Mutating a minibinder against an anaerobic ribonucleoside-triphosphate reductase activating protein

The target is the anaerobic ribonucleoside-triphosphate reductase activating protein of a Pseudobdellovibrionaceae bacterium.

Target sequence: MRYSDIKIVLQEVPTEISLAFFITGCPLRCPGCHSVREWNGSIGSELSDKVLENFLQKYQIYISCVLFLGGEWYNETLVKHLKKIKELGFKTALYTGLNKKDVPIEILKNLDYLKYGSYQQQLGGLSSSMTNQNLINVHTNESLNKYFLQGGFDDSAERSANQ

Starting binder sequence: MTKEELREIFEEAEGFTVEKVLYSDEDDPSMALVKVKDSDGKYRIWALIYAKGKPYLLPLGDDVEKYLDQAKAVLRYIKSKL

Predicted complex (target, then binder):
Amino acid sequence: MRYSDIKIVLQEVPTEISLAFFITGCPLRCPGCHSVREWNGSIGSELSDKVLENFLQKYQIYISCVLFLGGEWYNETLVKHLKKIKELGFKTALYTGLNKKDVPIEILKNLDYLKYGSYQQQLGGLSSSMTNQNLINVHTNESLNKYFLQGGFDDSAERSANQ
Amino acid sequence: MTKEELREIFEEAEGFTVEKVLYSDEDDPSMALVKVKDSDGKYRIWALIYAKGKPYLLPLGDDVEKYLDQAKAVLRYIKSKL
Repeated sequence: MRYSDIKIVLQEVPTEISLAFFITGCPLRCPGCHSVREWNGSIGSELSDKVLENFLQKYQIYISCVLFLGGEWYNETLVKHLKKIKELGFKTALYTGLNKKDVPIEILKNLDYLKYGSYQQQLGGLSSSMTNQNLINVHTNESLNKYFLQGGFDDSAERSANQ
Repeated sequence: MTKEELREIFEEAEGFTVEKVLYSDEDDPSMALVKVKDSDGKYRIWALIYAKGKPYLLPLGDDVEKYLDQAKAVLRYIKSKL
């Protein structure tokens, strides 16, 4: 498993401050994908257990969650990392282009949050009311898409007038 | 902090070129949001939090420019924990 970048992300998992890993080697290659560079699995650095632990030590007081942007195609390695992250007391999240039913059960068992569904440019992403994508709390099955439709937190009549 | 101080921190320590200061408040000189250009020519957004006599550098998501008020609130929260 290799990653091309890391970022602290503030909105990708609502209510969490997440350390995001940009995993390389995505086999889906969706048309209009924003992560075309990450399709090359040779790009980036190895995400070993030691590297993961070092990043968590560095950012532990700032973050509450670890987000994988891809990586389900490395099933065993991803499960191992998710278990370690959970043991260390962080929430876990995955963004995948798979449908929910196609996500391996051992990955799902170790997630708190899941975004699923392939990106379809005509339907848009999570900020589109037409999207085929869904972000859920895995424990409750509650959809969190509402946090993306209006730039966050307010559902006033003003937004209806300006839409 | 001044733009020159920010430039020295990011250019010397990280090897980045400061492109734009997105936020640096005269009333709160301990926090800044900076858009930088990395050695590959890619734009990145970094936070600087100065707390307990130490600078803390945090790599942020690229879309933080669209959510500056939220980003400021989160940085104040992070600083309160340092």

Every complex described here is modeled, and every binding outcome is a prediction drawn from those models rather than a measurement.

Does the D62Y variant hold the target more tightly than the starting binder, our initial working design? Seemingly not; its predicted grip loosens sharply. Binder D62, in helix 2, forms a salt bridge with target K7, while the tyrosine variant finds no reliable pose. Trading a small acid for a bulky neutral ring probably removes an important charge pairing.

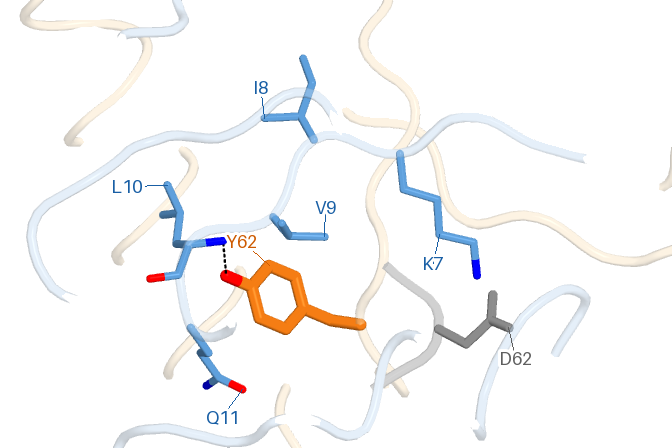
D62Y beside target K7, I8, V9, L10 and Q11, with the old side chain gray, the new one orange and target residues blue. Throughout, dashed lines are the polar contacts of just the one model drawn; only those that persist from model to model count as bonds in the text.

Does P59G retain, exceed or fall short of the working design's binding? It is predicted to fall far short. Binder P59, in strand 4, makes a backbone hydrogen bond with target I8 and rests against target Y59. With glycine, the binder's placement becomes uncertain, plausibly because both the ring's packing and its restraint on the backbone are gone.

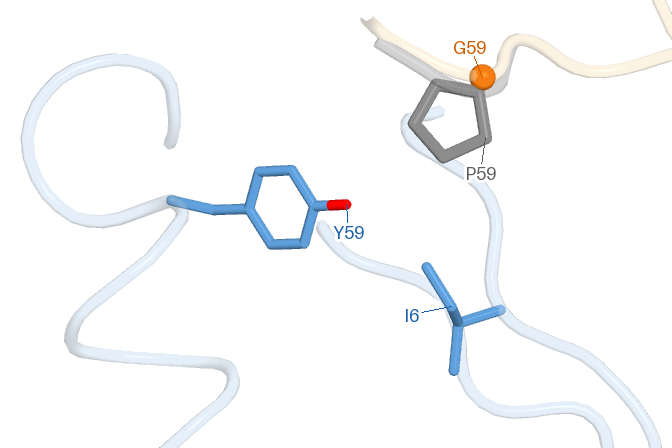
P59G laid onto the earlier design's pose, with target I6 and Y59.

Suppose we are considering ordering K42R: does it bind better or worse? Better, by prediction. In binder strand 3, lysine and arginine both sit near the like charge of target R37. Elsewhere, binder Y67 gains packing against target D154, but the contacts at position 42 do not explain the improvement. K42R joins the working design.

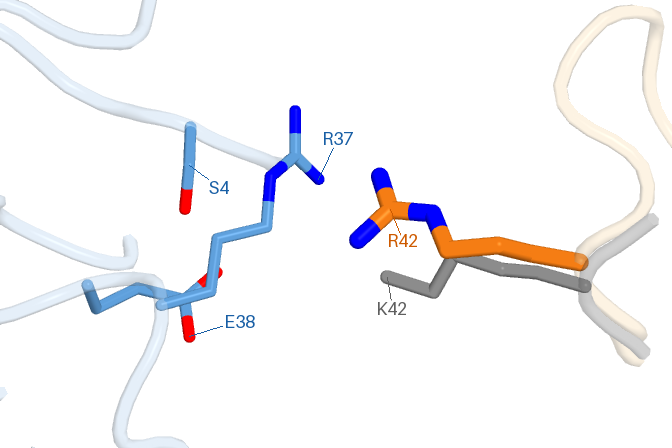
K42R with target S4, R37 and E38.

Relative to the working design, is D63N a tighter or a looser binder? Tighter, the model predicts. Binder D63, in helix 2, lies close to the negative charge of target E12, whereas asparagine hydrogen-bonds to it, apparently turning repulsion into attraction. Binder Q70 also gains a hydrogen bond to the target's L10 backbone, although binder Y67 leaves target D154. D63N is carried forward alongside K42R.

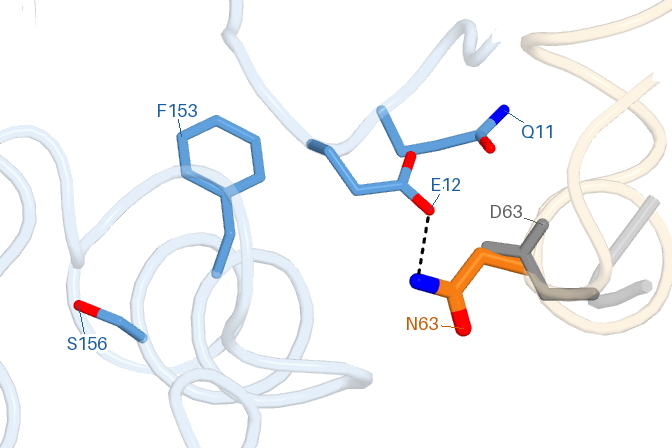
D63N with target Q11, E12, F153 and S156.

Does P59N strengthen the hold on the target? Seemingly not; the computed grip is much weaker. Like glycine, asparagine yields no dependable pose to replace the one in which proline meets target I8 and Y59. Having a side chain is evidently not enough, which suggests that proline's rigid, nonpolar ring matters.

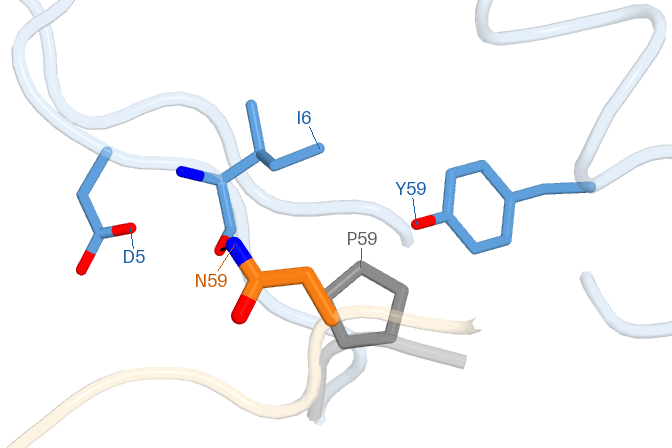
P59N with target D5, I6 and Y59.

Does L60Q match, surpass or trail the working design? It trails by a wide margin in predicted binding. Binder L60, in the loop after strand 4, packs against target I8, while glutamine only grazes target K7, I8 and L10. Binder G61 loses its backbone hydrogen bond to I8, and binder V64 its packing on L10. A polar amide seems poorly suited to this greasy patch.

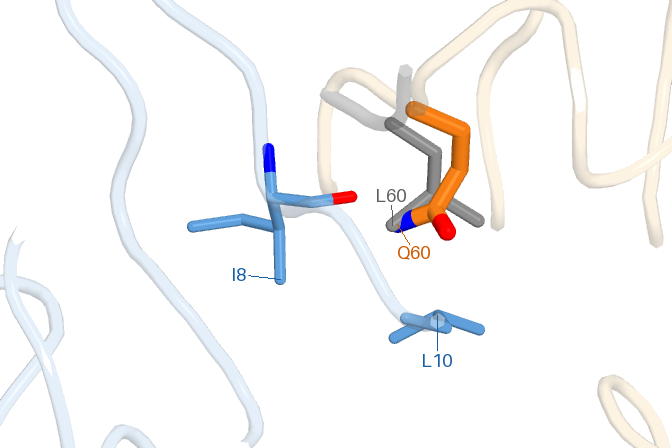
L60Q with target I8 and L10.

If we ordered Q70N, should we expect better or worse binding? Much worse. Binder Q70, in helix 3, hydrogen-bonds to the target's L10 backbone and lies against target Q11. Asparagine keeps the amide but is a carbon shorter, and the complex no longer settles into a convincing arrangement. Reach may be what this position needs.

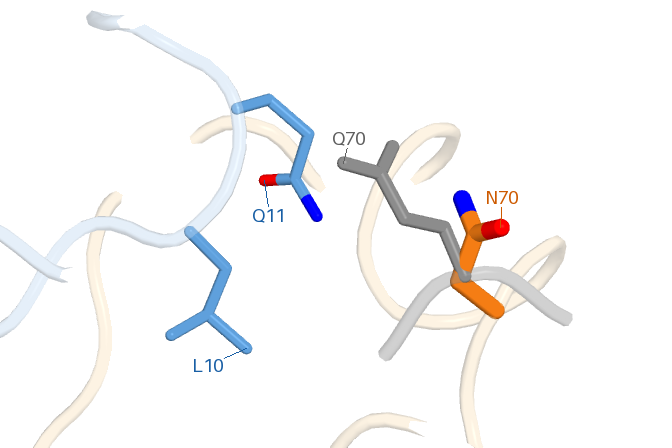
Q70N laid onto the earlier design's pose, with target L10 and Q11.

Is Y67L tighter or looser than the working design? Looser, by prediction. Binder Y67, in the loop before helix 3, packs against target Q11. Leucine keeps that contact and adds target G152, while binder N63 and K66 engage target D154. However, binder V64 and Q70 lose their contacts with target L10, and those losses may outweigh the gains.

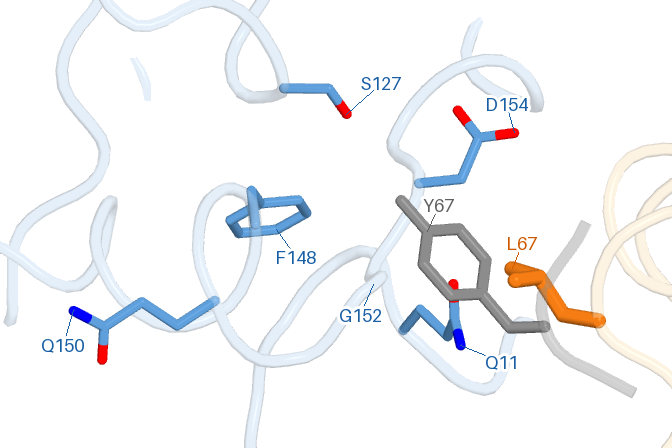
Y67L with target Q11, S127, F148, Q150, G152 and D154.

Does G61D grip the target more firmly? Seemingly not; its modeled grip loosens. Binder G61, a loop residue, makes a backbone hydrogen bond with target I8. Aspartate exchanges this for a salt bridge with target K7 and brings its charge near target E12. Binder V64 and Q70 also stop packing on target L10 and Q11, respectively. The new bridge apparently cannot pay for the repulsion and the disturbed fit.

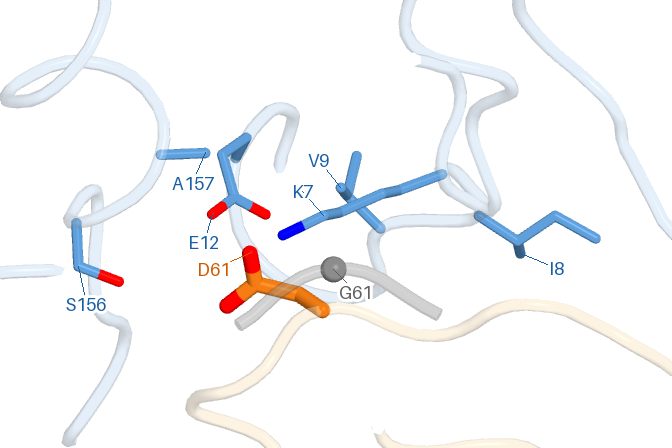
G61D with target K7, I8, V9, E12, S156 and A157.

Does R42E retain, exceed or fall short of the working design's binding? It is predicted to retain it, and the working design keeps arginine. In the current model, binder R42 forms a salt bridge with target D5 while remaining near target R37. Glutamate makes no lasting target contact, and binder Q70 loses its packing on target Q11. Losing an attraction and a repulsion together may roughly cancel, so positive charge seems unnecessary here.

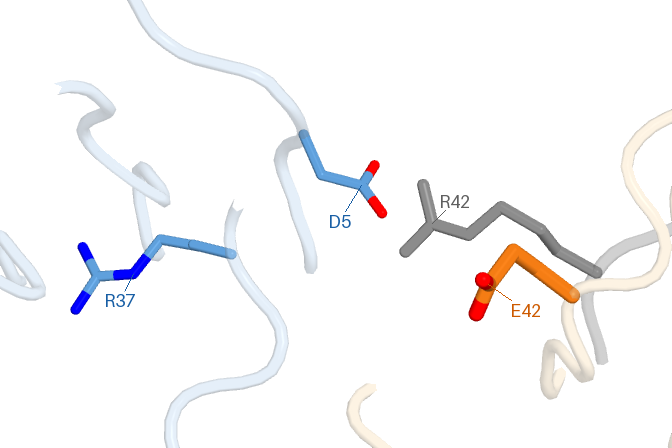
R42E with target D5 and R37.

Would an order for L60K bring a better or a worse binder? A far worse one, according to the prediction. Leucine's contact with target I8 gives way to a complex with no trustworthy pose. Lysine has a long hydrocarbon stem, but its charged tip is probably unwelcome on this nonpolar surface.

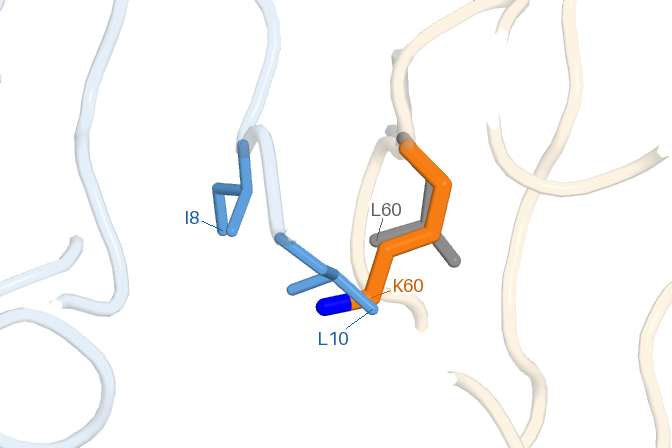
L60K laid onto the earlier design's pose, with target I8 and L10.

Is V64T a tighter or a looser binder? Neither; its computed affinity is about the same, and valine stays. Binder V64, in helix 2, packs against target L10, while the similarly shaped threonine only brushes L10 and Q11. This contact alone appears to contribute little.

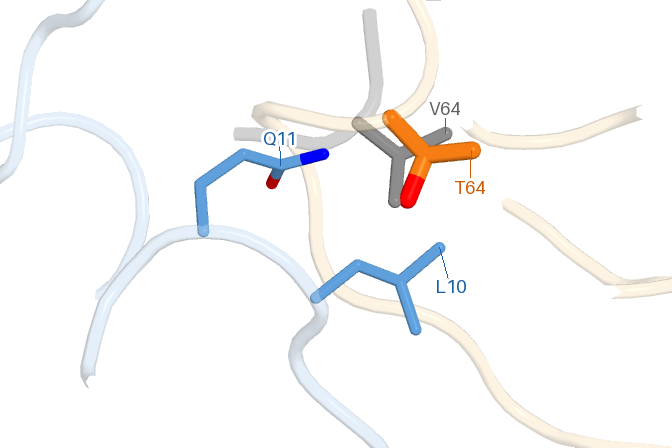
V64T with target L10 and Q11.

Does K66L hold on more tightly? Seemingly not; predicted binding weakens. Binder K66, in helix 2, has no consistent target partner at this step, and leucine merely skims target E158. Binder Q70 loses its hydrogen bond to the target's L10 backbone. Lysine may suit the acidic surroundings better, but the direct contacts leave the drop unexplained.

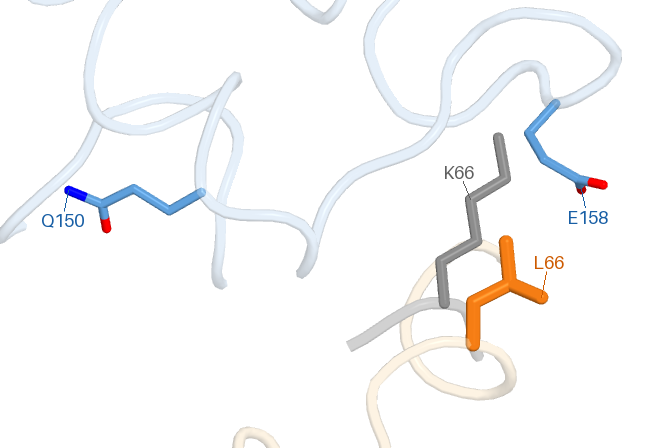
K66L with target Q150 and E158.

Does L60H equal, exceed or fall below the working design? Its predicted binding falls far below. Histidine makes only glancing contact with target K7, I8 and L10, in place of leucine's packing on I8. Binder P59, Q70 and Y77 gain packing on target I6, L10 and Y62, respectively, while binder V64 loses L10 and binder L82 loses Y62. Together with glutamine and lysine, this points to a need for a nonpolar side chain.

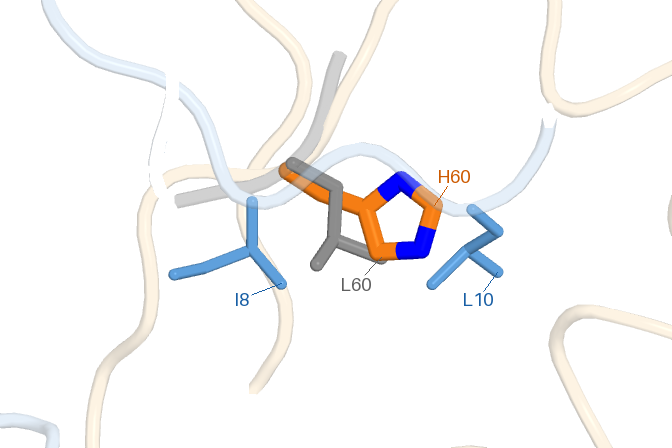
L60H with target I8 and L10.

Before ordering L82W, should we expect binding to improve or drop? It is expected to drop. The binder's last residue packs against target I61 and Y62 as either leucine or tryptophan. With tryptophan, however, the pose shifts, and binder Q70 loses its contacts with target L10 and Q11. The larger ring probably fits only by displacing the binder.

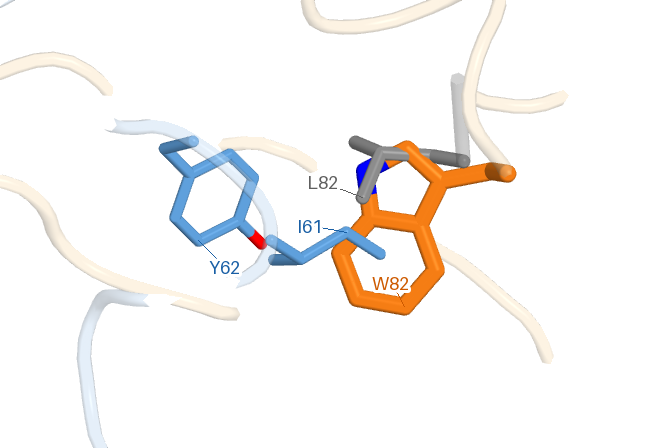
L82W with target I61 and Y62.

Compared with the working design, is Y56H tighter or looser? Tighter, the model predicts. Binder Y56, in strand 4, scarcely reaches target Y62, whereas histidine both packs against it and hydrogen-bonds to it. The smaller ring seems to place a polar atom more usefully. Binder Q70 loses its bond to the target's L10 backbone, so that bond alone is unlikely to explain the Q70N result. Y56H is kept.

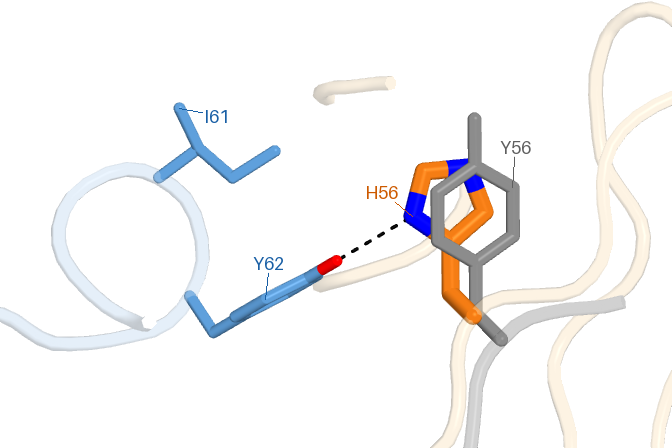
Y56H with target I61 and Y62.

The best design overall is K42R/Y56H/D63N, which has a confidently modeled interface and is predicted to bind far better than the starting binder.

Final binder sequence: MTKEELREIFEEAEGFTVEKVLYSDEDDPSMALVKVKDSDGRYRIWALIYAKGKPHLLPLGDNVEKYLDQAKAVLRYIKSKL

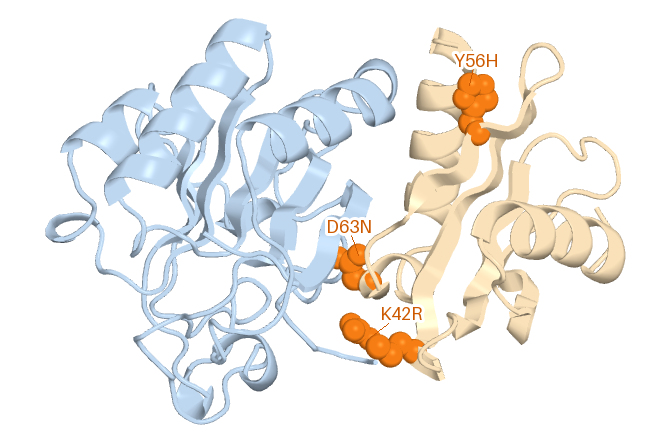
The whole final complex, with the target pale blue, the binder pale orange and the side chains that differ from the start as orange spheres.

The predictions favor a binder that runs along the target's strand at I8, with backbone hydrogen bonds from binder P59 and G61, nonpolar packing from L60, and an acid at position 62 facing target K7. Around target Y62, they favor histidine at binder position 56 and leucine over tryptophan at 82. Binder L58, V74, Y77 and I78 add hydrophobic packing across target I8, L10, I17, Y59 and Y62, and binder R44 pairs with target D5, though no step tests these positions.

Near target Q11 and E12, the favored binder residues are a neutral amide at 63, lysine at 66, tyrosine at 67 and the full length of glutamine at 70. In the final model, N63, K66 and Y67 also engage target D154. Binder position 42 does equally well with arginine or glutamate, and 64 accepts threonine. The models argue against acids next to target E12, polar or charged side chains at binder position 60, replacing the proline or glycine on either side of it, and added bulk at the binder's C-terminus.